Student: How does a small helical binder grip a surface of strands and loops, where nonpolar side chains lie among acidic groups and backbone atoms that need hydrogen-bond partners? The target is a bacteriophage protein from Desulfovibrio, and the design is a 69-residue minibinder.

Target sequence: MTAYLERMPAGIPGDVTRKGNAVLEPNMMGAAALPFGAVIQLTGGKVAAIAAGGTVYGFLVRPYPMQSTETAMGAGAMPANASCDVMRSGYMAVTLKSGTPAKGAQVHVRVVAGAGRLVGDLEAAADGTDTMAVPGCFFMGASDANGITEIAYNV

Starting binder: HLSRRTVREIRRFYRRFYPYYSEFQIDQKIRNLNRGNERAFEVFEYEIREHGYSRRLLREVEEYFRRRQ

The two are predicted to dock like this:
């Protein structure tokens, strides 16, 4: 009896899941490509991976749909030096790398690799100074079978 | 706000050269331009110039931004 599931599938990492509330802002990628759904900061006015002590600017948006022209874009990363969109406020599907968050749990981003996880991974609990809290960002629940959950950011 | 004609041309540009942007993303880009968001204009200028699309369209949007100041 799967027709009675309470929870909608979370989607693909970087998908803006609730479009009516989202605030997106066009920006330029810096010198490094980044996966869709990444927590980003601005470095030199351009989108870069979040680093320890950095100021979160938002989340990198996945372009959608990807049927006819840009298969590499659909493969998970925004290229360096390309234009992009940053979610400044809204809901997004993301990959959860550690923990089983209840709805409302604080989102943490890894800024020092360790414990089998990489810089940029999202986690449900702090790991000392190797992670930092993403301000105003909360999990909407535990991940699905593919490790995907929804986050709320500045809502 | 940008004129209806200008907005239609912006949508035509994005649909032609950025087919992977959803209509939702295009709407957000236009909203940012209507609000005078300087990052949105810088990115728009980059995208137009990358494809050599329309100097007239770029000038129309640039003039709109100048008048808002």
């Amino acid at each position: 009896m799967t027709a009675y599931l309470e929870r909608m599938p979370a989607g693909i990492p970087g998908d803006v899941t609730r479009k009516g509330n989202a605030v997106l802002e066009p920006n330029m990628m810096g010198a490094a490509a980044l996966p869709f759904g990444a927590v980003i900061q601005l470095t030199g006015g351009k989108v870069a991976a979040i680093a320890a002590g950095g100021t979160v600017y938002g989340f990198l948006v996945r372009p959608y749909p990807m049927q006819s022209t840009e298969t590499a874009m659909g493969a998970g990363a925004m290229p360096a030096n390309a234009s992009c969109d940053v979610m400044r406020s809204g809901y997004m599907a993301v990959t959860l790398k550690s923990g089983t968050p209840a709805k409302g749990a604080q989102v943490h981003v890894r800024v020092v690799a360790g414990a089998g996880r990489l810089v940029g991974d999202l986690e449900a609990a702090a790991d000392g100074t190797d992670t930092m809290a993403v301000p105003g960002c909360f999990f909407m629940g535990a991940s699905d079978a593919n490790g995907i959950t929804e986050i709320a950011y500045n809502v | 706000h940008l004129s209806r004609r200008t907005v239609r041309e912006i949508r035509r540009f994005y649909r032609r050269f950025y087919p992977y942007y959803s209509e939702f993303q295009i709407d957000q880009k236009i909203r940012n331009l209507n609000r005078g968001n300087e990052r949105a204009f810088e990115v728009f200028e980059y995208e137009i110039r990358e494809h050599g699309y329309s100097r007239r369209l770029l000038r129309e949007v640039e003039e709109y931004f100048r008048r808002r100041q």

Tutor: In general, it has to cover the nonpolar patches while replacing the hydrogen bonds that polar groups lose when water leaves. None of these binders has been made or assayed, so all structures and binding effects are predictions. Each mutant is built from, and compared with, the best design so far, the incumbent.

Student: What does N37D do, in the loop before the binder's third helix?

Tutor: It is predicted to be strongly deleterious, so the starting design stays. N37 hydrogen-bonds to target E25, whereas D37 finds no lasting partner. An amide can donate a hydrogen bond to glutamate, but a carboxylate cannot and is probably repelled. Elsewhere, binder Q28 loses its bond to the backbone of target A22, and binder F24 gains contact with that residue.

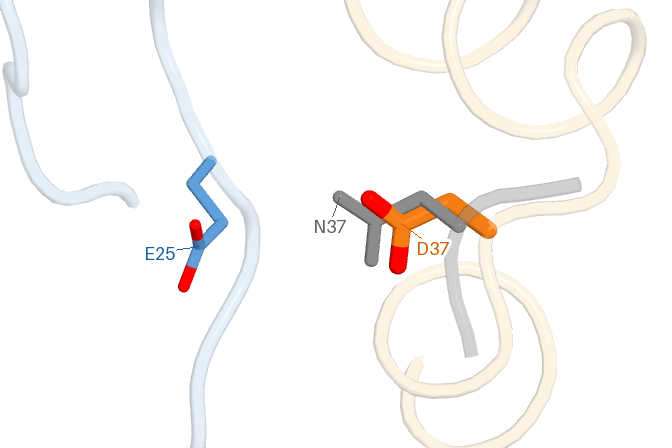
Binder substitution N37D beside target E25, with the old side chain gray, the new one orange and target residues blue. Dashes in these pictures mark polar contacts in a single prediction; a bond that most other predictions lack is treated as absent in the text.

Student: And Y20F with Y21V, in the loop before the binder's second helix?

Tutor: This mutant is predicted to bind more weakly and is not kept. F20 retains the backbone hydrogen bond with target Y64 and still lies against target P63 and M66, but loses target M73. V21 cannot make the tyrosine's hydrogen bond to target S83 and only grazes target Y64. Either loss could matter, since the substitutions come together.

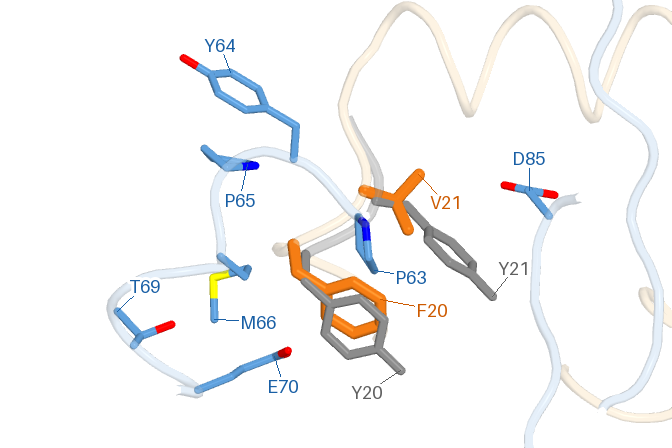
Binder Y20F and Y21V, with target residues including P63, Y64 and M66.

Student: What about R39K in the binder's third helix, together with F65H in its fourth?

Tutor: The pair is predicted to be beneficial, and this mutant becomes the incumbent. R39 forms a salt bridge with target E25 and hydrogen-bonds to target N27 and the backbone of target G45. K39 keeps that backbone bond and rests along target E25 and N27, without the salt bridge or the N27 bond. Position 65 has no persistent target contact in either form. Lysine may fit this spot more comfortably, but the contacts do not clearly explain the gain, and neither substitution can take the credit alone.

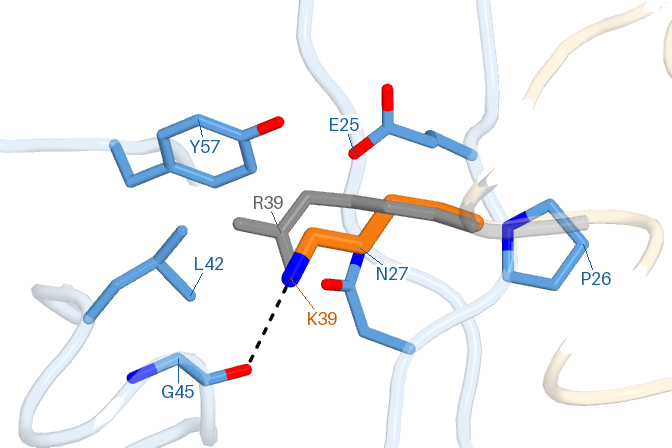
Binder R39K among target residues including E25, N27 and G45.

Student: How does E47Q fare, in the binder's third helix?

Tutor: It is predicted to be neutral, and the incumbent keeps E47. Both side chains touch target S83 and hydrogen-bond to it, which suggests that the serine does not need a charged partner. Binder Y21 and Q25 lose their bonds to target S83 and D85, respectively, with no evident net cost.

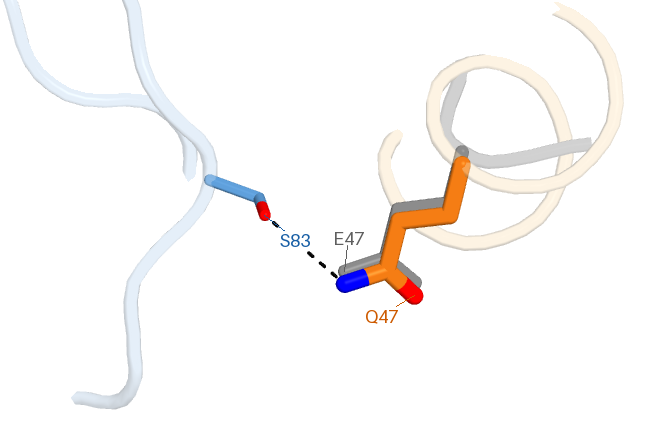
Binder E47Q next to target S83.

Student: What happens with Q28Y, in the binder's second helix?

Tutor: The mutant is less likely to bind, by the model, so Q28 stays. Glutamine hydrogen-bonds to the backbone of target A22 and L24. Tyrosine spreads over target A22, V23 and L24, but gives up the L24 bond. An amide, with separate donor and acceptor atoms, probably matches this backbone better than a phenol does. Binder K39 also gains a bond to target N27, while binder N37 loses its bond to target E25.

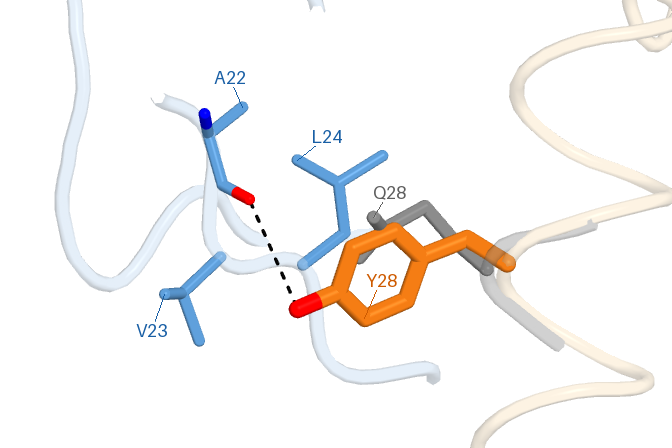
Binder Q28Y alongside target A22, V23 and L24.

Student: And A40L, in the binder's third helix?

Tutor: It is predicted to destabilize the complex greatly and is dropped. Leucine sits against target P26 just as alanine does, but binder N37 loses its hydrogen bond to target E25, and binder K39 no longer leans on that glutamate. The extra bulk plausibly wedges these neighbors away from the strand.

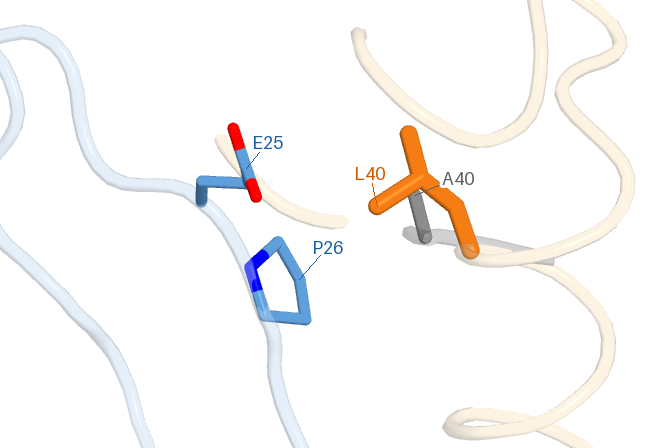
Binder A40L with target E25 and P26.

Student: Suppose F24D in the binder's second helix comes with V43H in its third?

Tutor: Together they are predicted to be very harmful, and neither is kept. In the incumbent, F24 lies against target K19, A22 and L24, while V43 nestles against target P26, N27 and M28. The mutant cannot be placed reliably on the target, so its contacts are unknown. Both substitutions put polar groups where nonpolar ones fit, but their shares of the damage cannot be separated.

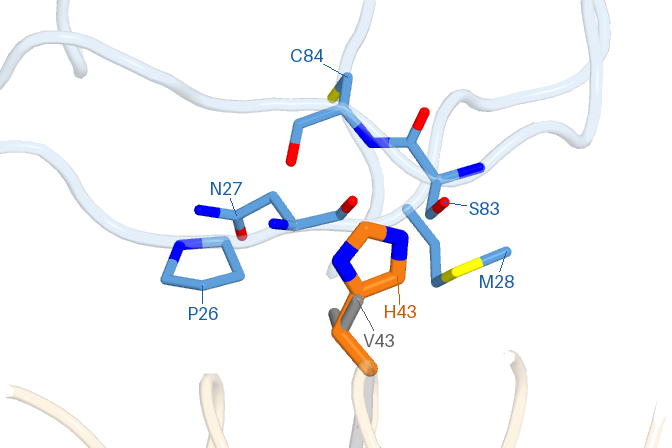
Binder V43H laid onto the earlier design's pose, near target P26, N27 and M28.

Student: What of Y18R, in a binder loop, combined with A40G?

Tutor: Binding is predicted to be much weaker, and the incumbent stands. Y18 only brushes target S83, and R18 holds no regular contact. G40 keeps just a trace of alanine's contact with target P26, while binder Y20 picks up target Q67. Glycine removes a methyl group and tends to loosen helices. Taken with A40L, this suggests that alanine is about the size that fits, although Y18R may contribute.

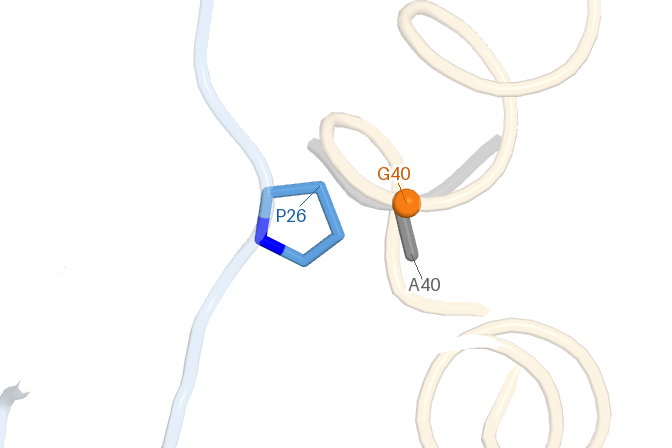
Binder A40G opposite target P26.

Student: What does E50K do, further along the binder's third helix?

Tutor: This mutant is predicted to bind more tightly and becomes the incumbent, carrying R39K and F65H with it. Neither E50 nor K50 makes a sustained contact with the target, so contacts do not explain the result. Reversing the charge might improve longer-range attraction to the site's acidic residues or alter interactions within the binder, but that is conjecture.

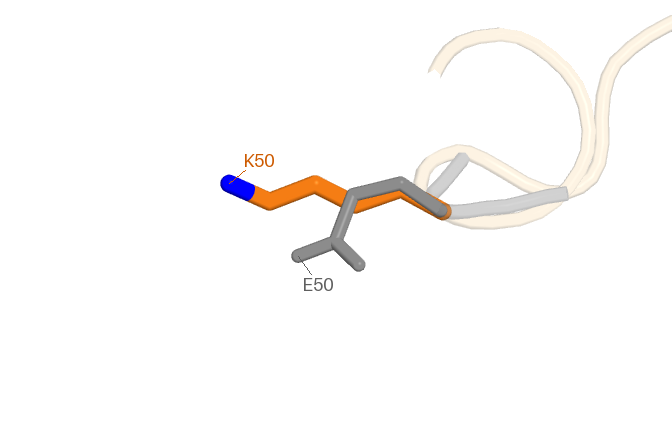
Binder E50K, with no target residue close enough to be drawn.

Student: How about V43Y in the binder, on its own?

Tutor: It is predicted to be severely deleterious, so valine stays. V43 fits against target P26, N27 and M28, whereas the tyrosine mutant has no trustworthy bound arrangement. A large ring probably cannot be accommodated where the helix runs close to this strand.

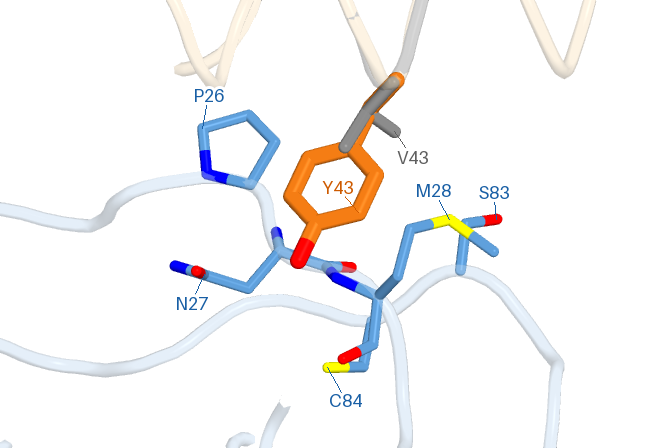
Binder V43Y laid onto the earlier design's pose, with target P26, N27, M28 and S83.

Student: And F24K, in the binder's second helix?

Tutor: By the model, this mutant is far less likely to bind, and it is set aside. In the current incumbent, F24 covers target V16, K19 and L24. With lysine, no dependable placement emerges. The ring presumably shields a nonpolar patch, whereas lysine offers less of that surface and would bring a positive charge near target K19.

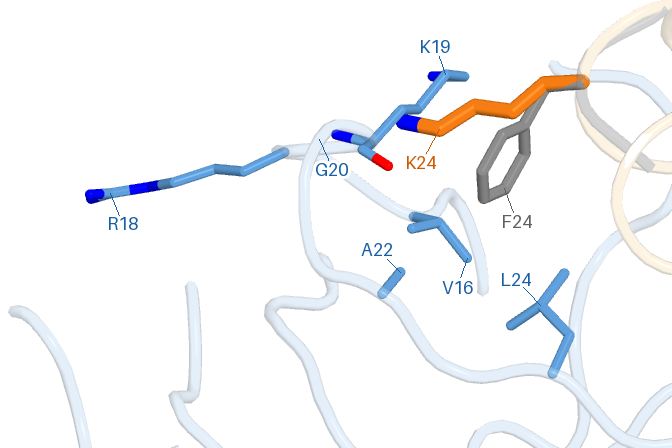
Binder F24K laid onto the earlier design's pose, near target V16, K19 and L24.

Student: What is the effect of V43S in the binder?

Tutor: It is predicted to be very harmful and is not carried forward. Serine hydrogen-bonds to the backbone of target N27 but loses valine's packing across target P26, N27 and M28. Other contacts shift too. Binder E42 gains contact with target M28 and a salt bridge to target K46, and binder Y46 reaches target A82. Meanwhile binder F24 leaves target V16, and binder Y21 and Q25 lose their bonds to target S83 and D85. The new interactions apparently cannot replace a snug nonpolar fit.

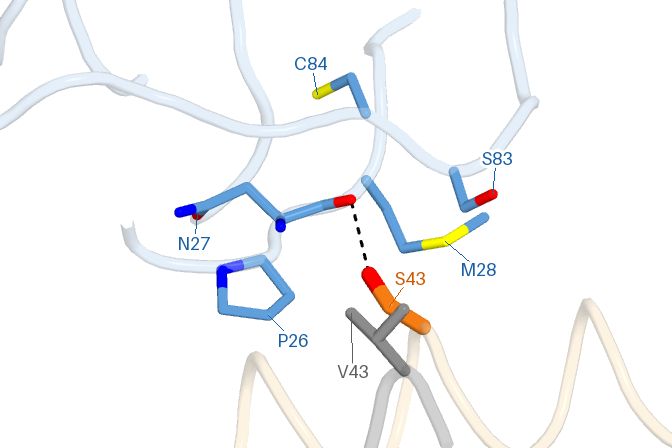
Binder V43S with target residues including P26, N27 and M28.

Student: What about S22T in a binder loop, with K29V in the helix that follows?

Tutor: The pair is predicted to destabilize the complex sharply, leaving the incumbent in place. S22 makes only glancing contact with target P63, while K29 forms a salt bridge with target D85. The mutant's position on the target is uncertain. Valine cannot pair with a carboxylate, which is a plausible cause, though an effect of threonine on the loop is not excluded.

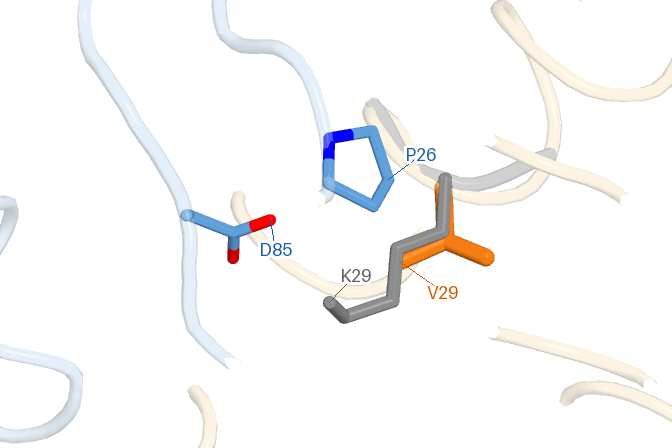
Binder K29V laid onto the earlier design's pose, with target P26 and D85.

Student: How does Q25K fare, in the binder's second helix?

Tutor: The mutant is predicted to bind far more weakly, so Q25 remains. Glutamine rests on target P63 and hydrogen-bonds to target D85, and the lysine mutant yields no credible complex to compare. Lysine might seem a natural partner for aspartate, but binder K29 already pairs with that residue. Another positive charge, on a longer side chain, may be hard to accommodate.

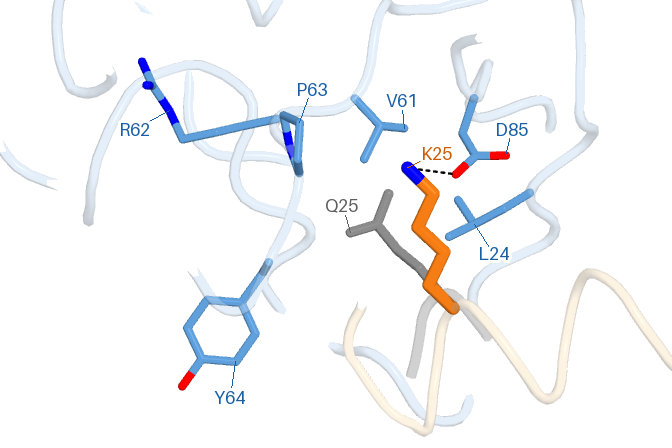
Binder Q25K among target residues including R62, P63 and D85.

Student: And F24D together with K29W, both in that binder helix?

Tutor: This combination is predicted to be strongly deleterious and is discarded. It removes both the ring that covers target V16, K19 and L24 and the charge that pairs with target D85, and no reliable binding mode is found. Given F24K, losing the phenylalanine could be enough, so this says little about tryptophan itself.

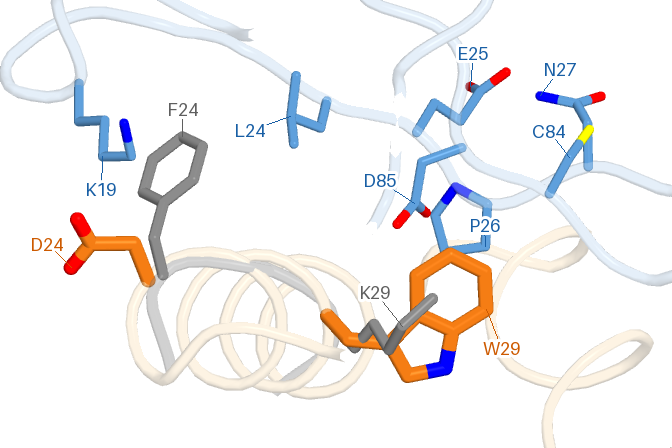
Binder F24D and K29W laid onto the earlier design's pose, near target K19, L24, P26 and D85.

Student: What does V43L do in the binder?

Tutor: It makes binding much less likely, by the model, and V43 is retained. Valine's fit against target P26, N27 and M28 gives way to a complex too uncertain to interpret. Leucine is also nonpolar, so that property alone seems insufficient. With tyrosine, serine and the histidine-containing pair also faring poorly, the position appears to need valine's compact shape as well.

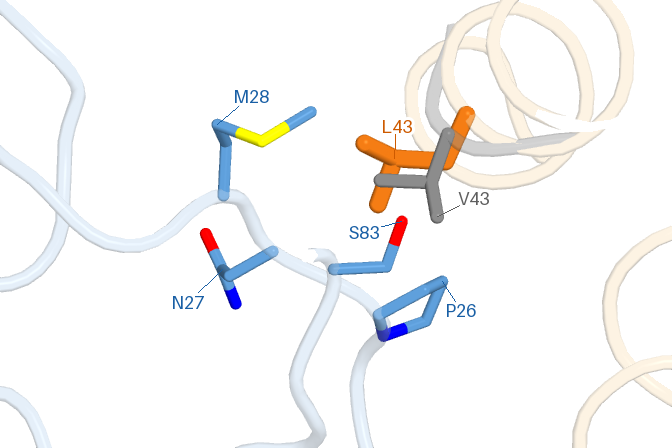
Binder V43L with target P26, N27, M28 and S83.

Student: Which design comes out best overall?

Tutor: The one carrying R39K, E50K and F65H, which is predicted to bind more tightly than the starting design.

Its sequence is: HLSRRTVREIRRFYRRFYPYYSEFQIDQKIRNLNRGNEKAFEVFEYEIRKHGYSRRLLREVEEYHRRRQ

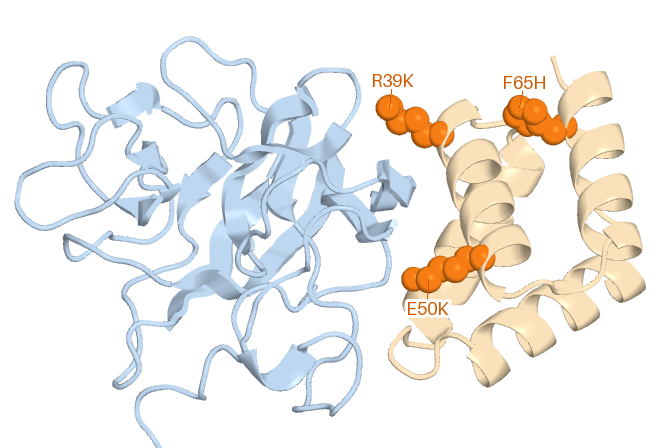
The whole final complex, with the target pale blue, the binder pale orange and the side chains that differ from the start as orange spheres.

Student: So what does this target want from a binder?

Tutor: The predictions favor closely fitted nonpolar side chains: binder F24 over target V16, K19 and L24, a small A40 against target P26, and a compact V43 against target P26, N27 and M28. Around them they favor neutral amides, with binder Q25 at target D85, binder Q28 along the target backbone and binder N37 at target E25. Binder N32 and Y46 also line the interface but are never varied.

Support for binder Y20, Y21, K29 and K39 comes only from paired substitutions. Binder position 47 accepts glutamate or glutamine, and position 50, outside direct contact, does better with lysine than glutamate. The predictions argue against an acid at binder position 37, charge at 24, lysine at 25, tyrosine at 28, extra bulk at 40, and anything larger or more polar at 43.